# Editing a minibinder against the toxin RelE

The starting design is a helical minibinder of 72 residues with no reliably predicted position on its target, the addiction module toxin RelE.

Starting design: ERREERIRELRRAMARVRREMLFGEEEQEELERLRRSGSSASSRDVLFYVKAMSAAYAARLEELRRELERLQ

Target: MSEASGYKPIVWVASTKRDLKEMPEDIQDEVGYALEQVQRGETPDSAEPLHGKLSGVFEIKADDEDGATYRTIYTTKIGDVIYALDAFKKKSKTGLSTPKTDLDRVEQRLKWAREHHAKQK

This is the structural model for those sequences.
């Protein structure tokens, strides 16, 4: 039997792993299912691409039964790993787009991921 | 009937393994140790450690997935 060596590893940026662990278990399981697909080189149905200066970054959306949306942000475009950039609860009750402060945080973490990868050489 | 019950058991087991792969305490403790070192070498060590720990959990997931596929 061959080894299951085809899974891309996840590098958790900043507090992302802890933030996801603090989410409801249903959300953790849904995100875990999606991230396993990413580890195998697939794009989950729950993932949508971001645009502009976050091109190449994806967000996984998971909803709880109260209508709250949880986002897990990742990219596979840096090296041979998955950088898990952010995980947060979107508190918008009106369905507004992702707040600017969340997008700025993701952009900062994306810059960190690029620098981290560059240091591997 | 028994097949359906086994399928549910396998799906729950896979979710449990995914949770351990993503959030296990051993991985957290090692990452904290590497982060405290604070150098570019520690960034490389973090990547190596993540790959090593992930391989064991990935192998178990593949075993469970193959069993699940045989039942479907």
């Amino acid at each position: 039997m061959s080894e299951a060596s085809g899974y891309k590893p996840i590098v958790w940026v900043a507090s992302t792993k802890r933030d996801l662990k603090e989410m409801p278990e249903d959300i953790q399981d849904e995100v875990g299912y999606a991230l396993e697909q990413v580890q195998r080189g697939e794009t989950p149905d729950s993932a949508e691409p971001l645009h502009g200066k976050l091109s190449g970054v994806f967000e996984i959306k998971a909803d709880d039964e109260d209508g709250a949306t949880y986002r897990t942000i990742y990219t596979t475009k840096i090296g041979d790993v998955i950088y898990a950039l952010d995980a947060f609860k979107k508190k918008s009750k009106t369905g507004l787009s992702t707040p600017k402060t969340d997008l700025d945080r993701v952009e900062q973490r994306l810059k960190w991921a690029r620098e981290h990868h560059a240091k591997q050489k | 009937e028994r097949r359906e019950e086994r399928i549910r058991e396998l799906r729950r087991a896979m979710a449990r393994v995914r949770r351990e792969m993503l959030f296990g305490e051993e991985e957290q403790e090692e990452l904290e140790r590497l982060r405290r070192s604070g150098s570019s070498a520690s960034s490389r060590d973090v990547l190596f450690y993540v790959k090593a720990m992930s391989a064991a959990y990935a192998a178990r997931l593949e075993e469970l997935r193959r069993e699940l596929e045989r039942l479907q």

All structures and binding effects here are computed predictions, not experimental measurements. Residues belong to the binder unless marked as the target's.

## Design 1

A15 in helix 1 and R44 in helix 3 have no assignable contacts. With A15->E and R44->Y, is binding tightened or loosened?

Prediction: Loosened, by the look of it. The binder's position stays uncertain, so contacts offer no explanation. The starting sequence remains the working design.

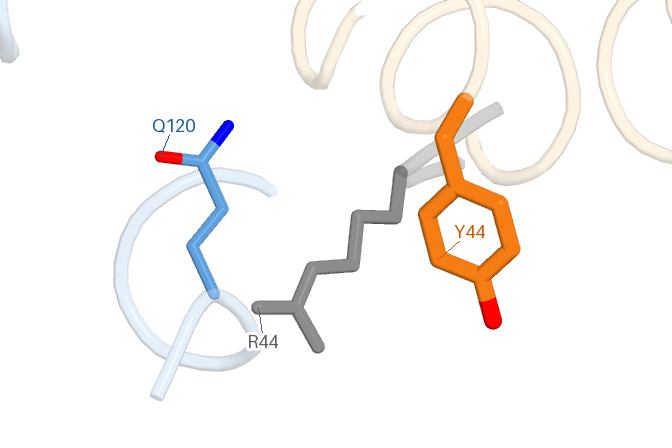
R44->Y beside target Q120, with the old side chain gray, the new one orange and the target blue. Each close-up shows one of several predicted models, with close polar atoms joined by dashes; a bond that most other predictions lack is treated as absent in the text.

## Design 2

L22 in helix 1 has no established partner. True or false: L22->F makes this a weaker binder?

Prediction: False; its binding barely shifts. The aromatic ring alone does not settle the binder onto RelE and is not kept.

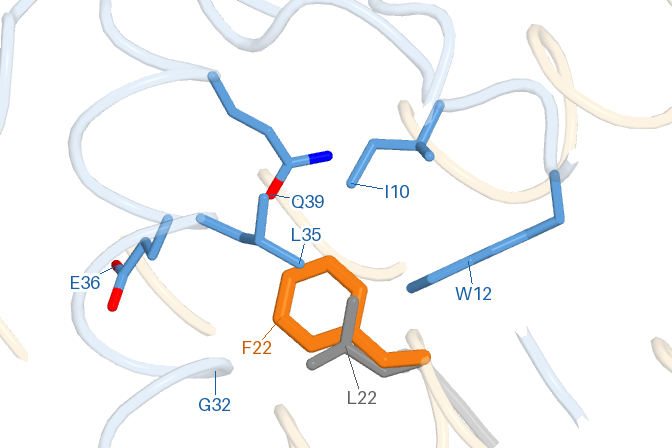
L22->F among target I10, W12, G32, L35, E36 and Q39.

## Design 3

R44 and L61 lie in helix 3, their contacts unknown. Do R44->Q and L61->Y weaken binding?

Prediction: Yes, they do. Without a dependable placement the cause is unclear, and both are dropped.

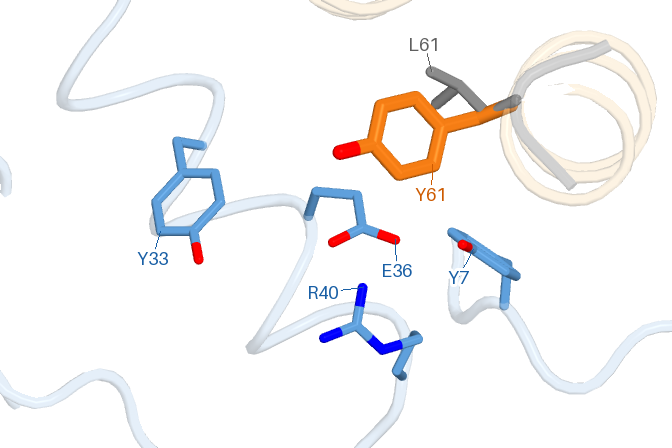
L61->Y near target Y7, Y33, E36 and R40.

## Design 4

L22, E25 and R65 sit in helices 1, 2 and 3, without defined partners. Are L22->Q, E25->Y and R65->D together favourable or unfavourable for binding?

Prediction: Unfavourable. The binder is still unplaced, and no single edit can be blamed. None is kept.

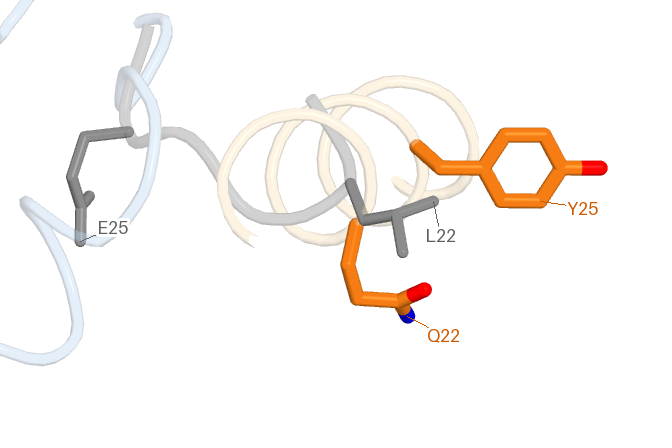
L22->Q and E25->Y, with the old binder laid onto the new pose.

## Design 5

K51 in helix 3 has no trustworthy contacts. With K51->M, is binding tightened or loosened?

Prediction: Seemingly neither. Removing this charge leaves the placement unresolved, and the working design stands.

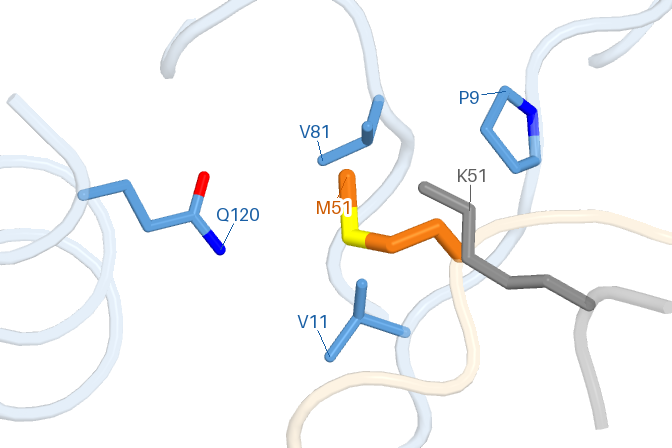
K51->M near target P9, V11, V81 and Q120, with the old binder superimposed on the new pose.

## Design 6

What L47 and A58 in helix 3 touch is uncertain. True or false: L47->T with A58->G makes a weaker binder?

Prediction: False; binding hardly moves. The smaller residues bring no clear docking arrangement and are set aside.

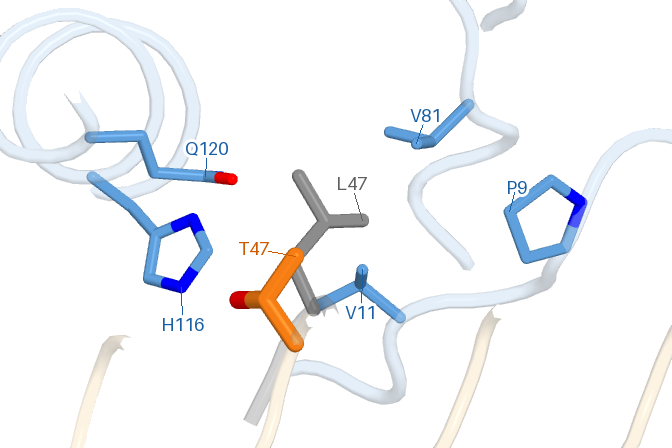
L47->T near target P9, V11, V81, H116 and Q120.

## Design 7

L22 in helix 1, like K51 and S54 in helix 3, lacks defined contacts. Do L22->F, K51->A and S54->Q weaken binding?

Prediction: No, they strengthen it, and the binder takes up a definite position. F22 nestles against target I10, W12, G32, L35 and Q39, a largely hydrophobic patch suited to a ring. A51 and Q54 rest on target P9, and Q54 hydrogen-bonds to the backbone of target I10. Since L22->F alone looks neutral, the gain probably needs one or both helix 3 edits. All three enter the working design.

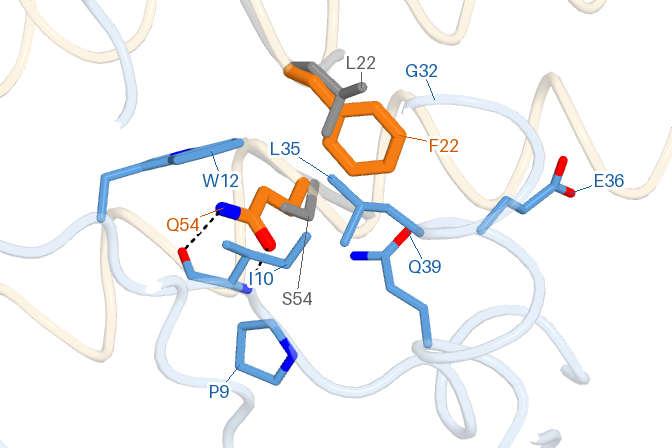
L22->F and S54->Q with target P9, I10, W12, L35 and Q39.

## Design 8

F23 in helix 1 lies against target L20, K21 and Q28. Is F23->E favourable or unfavourable for binding?

Prediction: Strongly unfavourable. The binder loses its defined position. Despite the nearby lysine, this patch seems to need nonpolar packing that glutamate cannot supply. F23 stays.

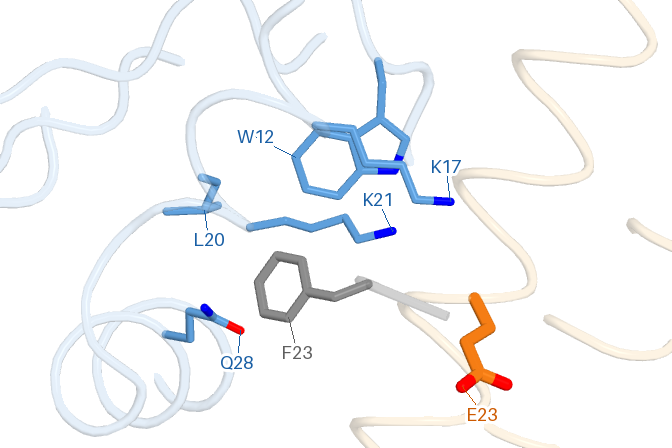
F23->E near target L20, K21 and Q28, with the variant laid onto the earlier pose.

## Design 9

A55 in helix 3 just grazes target A4. With A55->V, is binding tightened or loosened?

Prediction: Loosened, it appears, and the placement becomes uncertain. Branched valine may crowd a spot where the helix approaches the target. The edit is dropped.

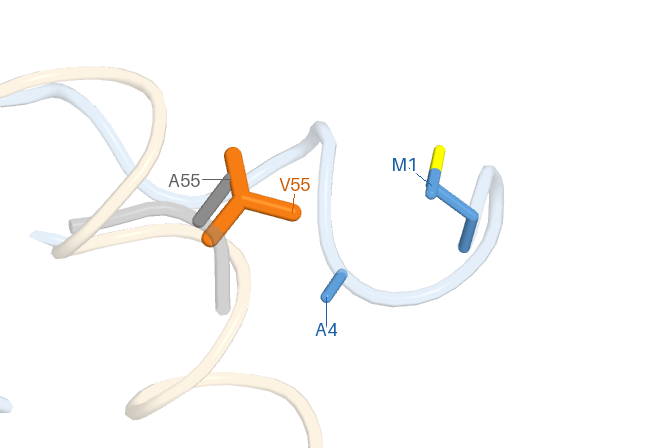
A55->V beside target M1 and A4.

## Design 10

A58 in helix 3 rests on target Y7. True or false: A58->E makes a weaker binder?

Prediction: False; binding barely shifts. E58 still meets target Y7, and F22 gains contact with target E36. However, A51 and Q54 lose their packing on target P9, and E27 its salt bridge to target K17. The interface apparently adjusts without benefit, so A58 stays.

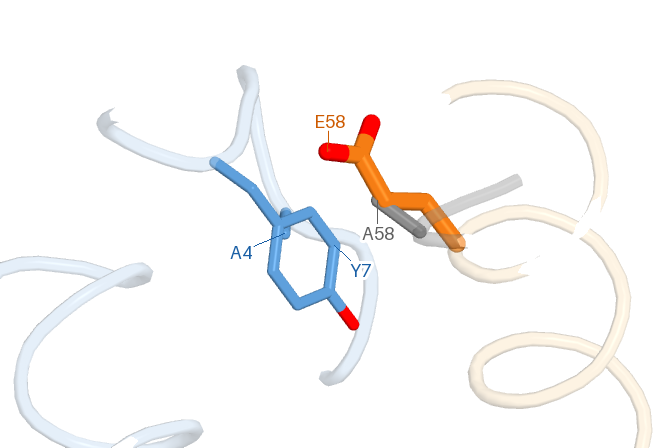
A58->E beside target A4 and Y7.

## Design 11

R16 in helix 1 and A52 in helix 3 make no lasting target contact, while S43 in helix 3 brushes target Q120. Do R16->A, S43->L and A52->E weaken binding?

Prediction: Yes, they do. L43 packs against target H116 and Q120, while A16 and E52 remain without steady partners. These contacts do not explain the loss. None of the edits is kept.

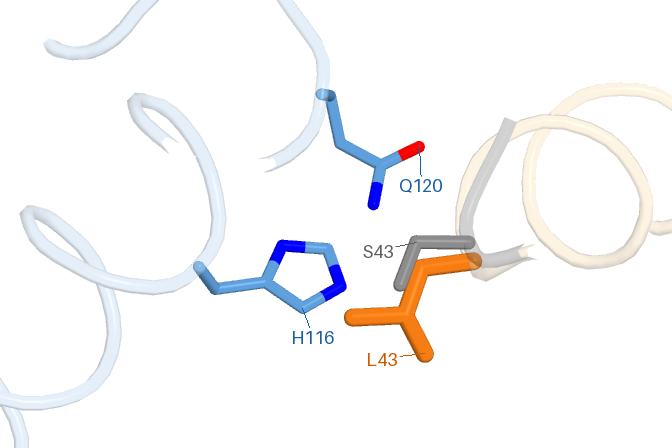
S43->L beside target H116 and Q120.

## Design 12

In helix 3, L61 leans on target E36 and E62 hydrogen-bonds to target Y7. R65 forms a salt bridge with target E36 and lies against the like-charged target R40. Are L61->Q, E62->D and R65->E favourable or unfavourable for binding?

Prediction: Very unfavourable, with no reliable placement left. Reversing the charge at 65 probably repels target E36, and the shorter aspartate may miss target Y7, though the effects cannot be separated. All are discarded.

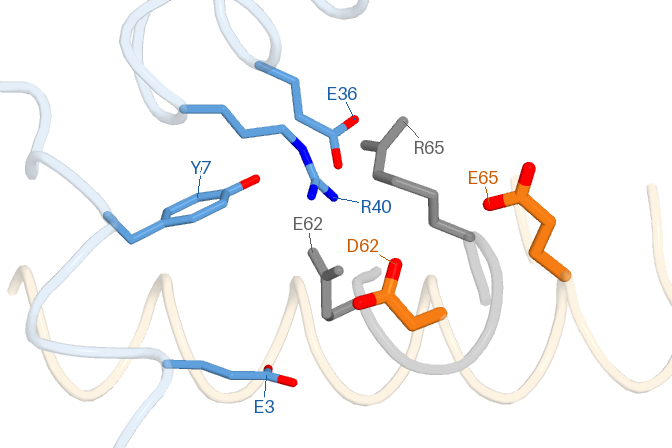
E62->D and R65->E near target E3, Y7, E36 and R40.

## Design 13

R18 in helix 1 lies along target G32, Y33 and E36, forming a salt bridge with the last. F22 covers the patch around target W12, and S43 skims target Q120. With R18->E, F22->V and S43->A, is binding tightened or loosened?

Prediction: Greatly loosened, by the look of it. The binder no longer docks convincingly. Repulsion from target E36 and loss of the ring's packing are both plausible causes. The working design stands.

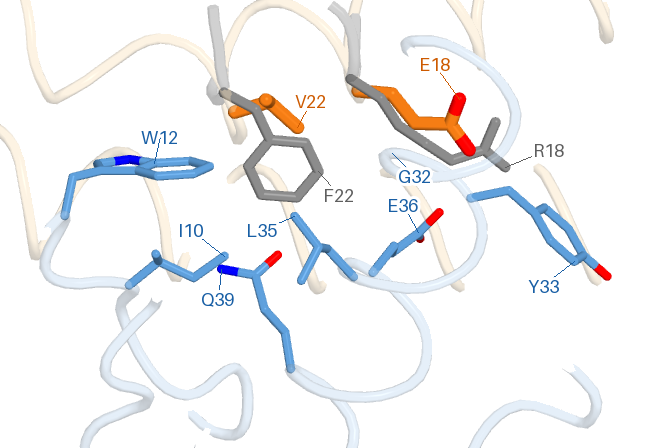
F22->V and R18->E near target W12, G32, Y33 and E36, with the variant overlaid on the earlier pose.

## Design 14

E1, in the terminal loop, has no steady partner, and V50 in helix 3 lightly touches target I10. True or false: E1->M with V50->I makes a weaker binder?

Prediction: False, it becomes stronger. M1 finds no steady partner, I50 grazes target P9 and I10, and E27 loses its salt bridge to target K17. Isoleucine may fill the space better, but such light contacts leave the cause open. Both edits carry forward.

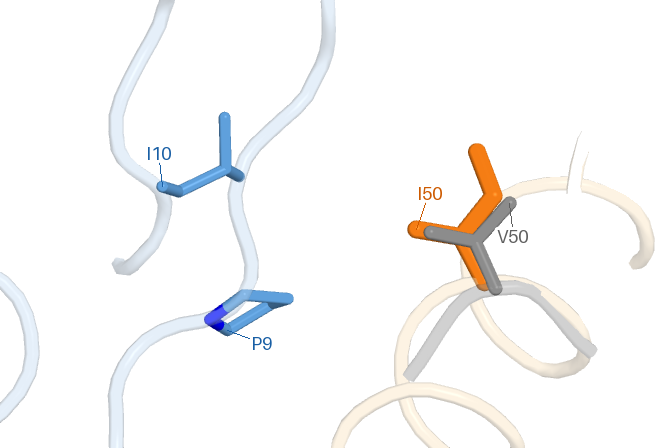
V50->I beside target P9 and I10.

## Design 15

A55 still makes only glancing contact with target A4. Does A55->G weaken binding?

Prediction: No, it strengthens it. G55 keeps that faint contact, and R44 gains a hydrogen bond to the backbone of target Q120. With valine worse and glycine better, less bulk here may let the helix seat more comfortably. G55 joins the working design.

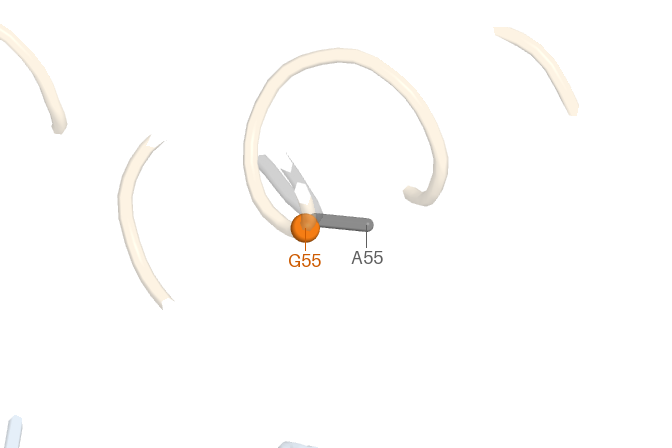
Close-up of A55->G.

## Design 16

In helix 3, S43 brushes target K119 and Q120, and L47 rests on target V81. Are S43->N and L47->I favourable or unfavourable for binding?

Prediction: Favourable. Both new residues pack against target H116 and Q120; N43 also hydrogen-bonds to that histidine's backbone, and I47 retains target V81. This broader contact seems to outweigh R44 losing its hydrogen bond and E62 nearing the like-charged target E36. Both edits are kept.

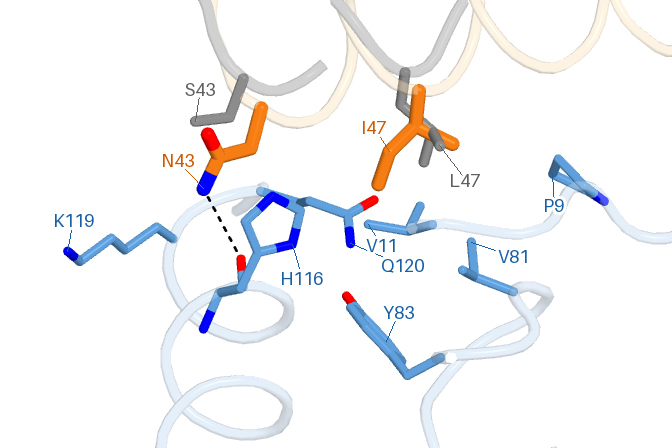
L47->I and S43->N with target V81, H116, K119 and Q120.

## Design 17

R65 hydrogen-bonds to target Y7 and pairs with target E36, but presses against the positive target R40. With R65->M, is binding tightened or loosened?

Prediction: Sharply loosened, it seems. M65 scarcely reaches target E36 and R40. E62 loses its hydrogen bond and packing with target Y7, along with its closeness to target E36. Arginine's polar network is apparently worth more than relief from nearby like charges, so R65 stays.

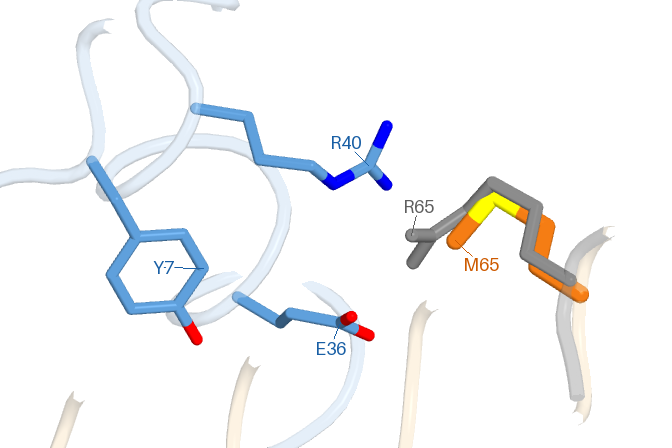
R65->M near target Y7, E36 and R40.

## What does RelE want from a binder?

Design 16 is the best overall, with a confidently modelled interface and far better predicted binding than the start. It carries E1->M, L22->F, S43->N, L47->I, V50->I, K51->A, S54->Q and A55->G.

Final sequence: MRREERIRELRRAMARVRREMFFGEEEQEELERLRRSGSSASNRDVIFYIAAMQGAYAARLEELRRELERLQ

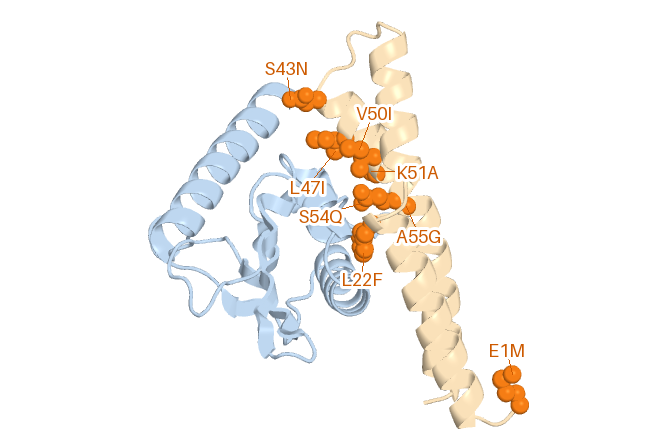
The final complex, with the target pale blue, the binder pale orange and side chains that differ from the start as orange spheres.

On helix 1, the predictions favour two aromatic anchors: F22 by target I10, W12 and L35, and F23 by target L20 and K21. Salt bridges surround them, from R18 to target E36, R19 to target E25 and D29, and the binder's E25 in helix 2 to target K21.

Along helix 3, they favour amides at 43 and 54 that reach the target's backbone, hydrophobic isoleucines at 47 and 50, and small residues at 51 and 55, although only G55 is isolated as a gain. Farther along, E62 and R65 hold target Y7, and R65 also pairs with target E36.

The predictions argue against an acid at 23, added bulk at 55 and losing arginine at 65. Less certainly, since the edits come together, they also disfavour reversing the charge at 18 and shrinking F22.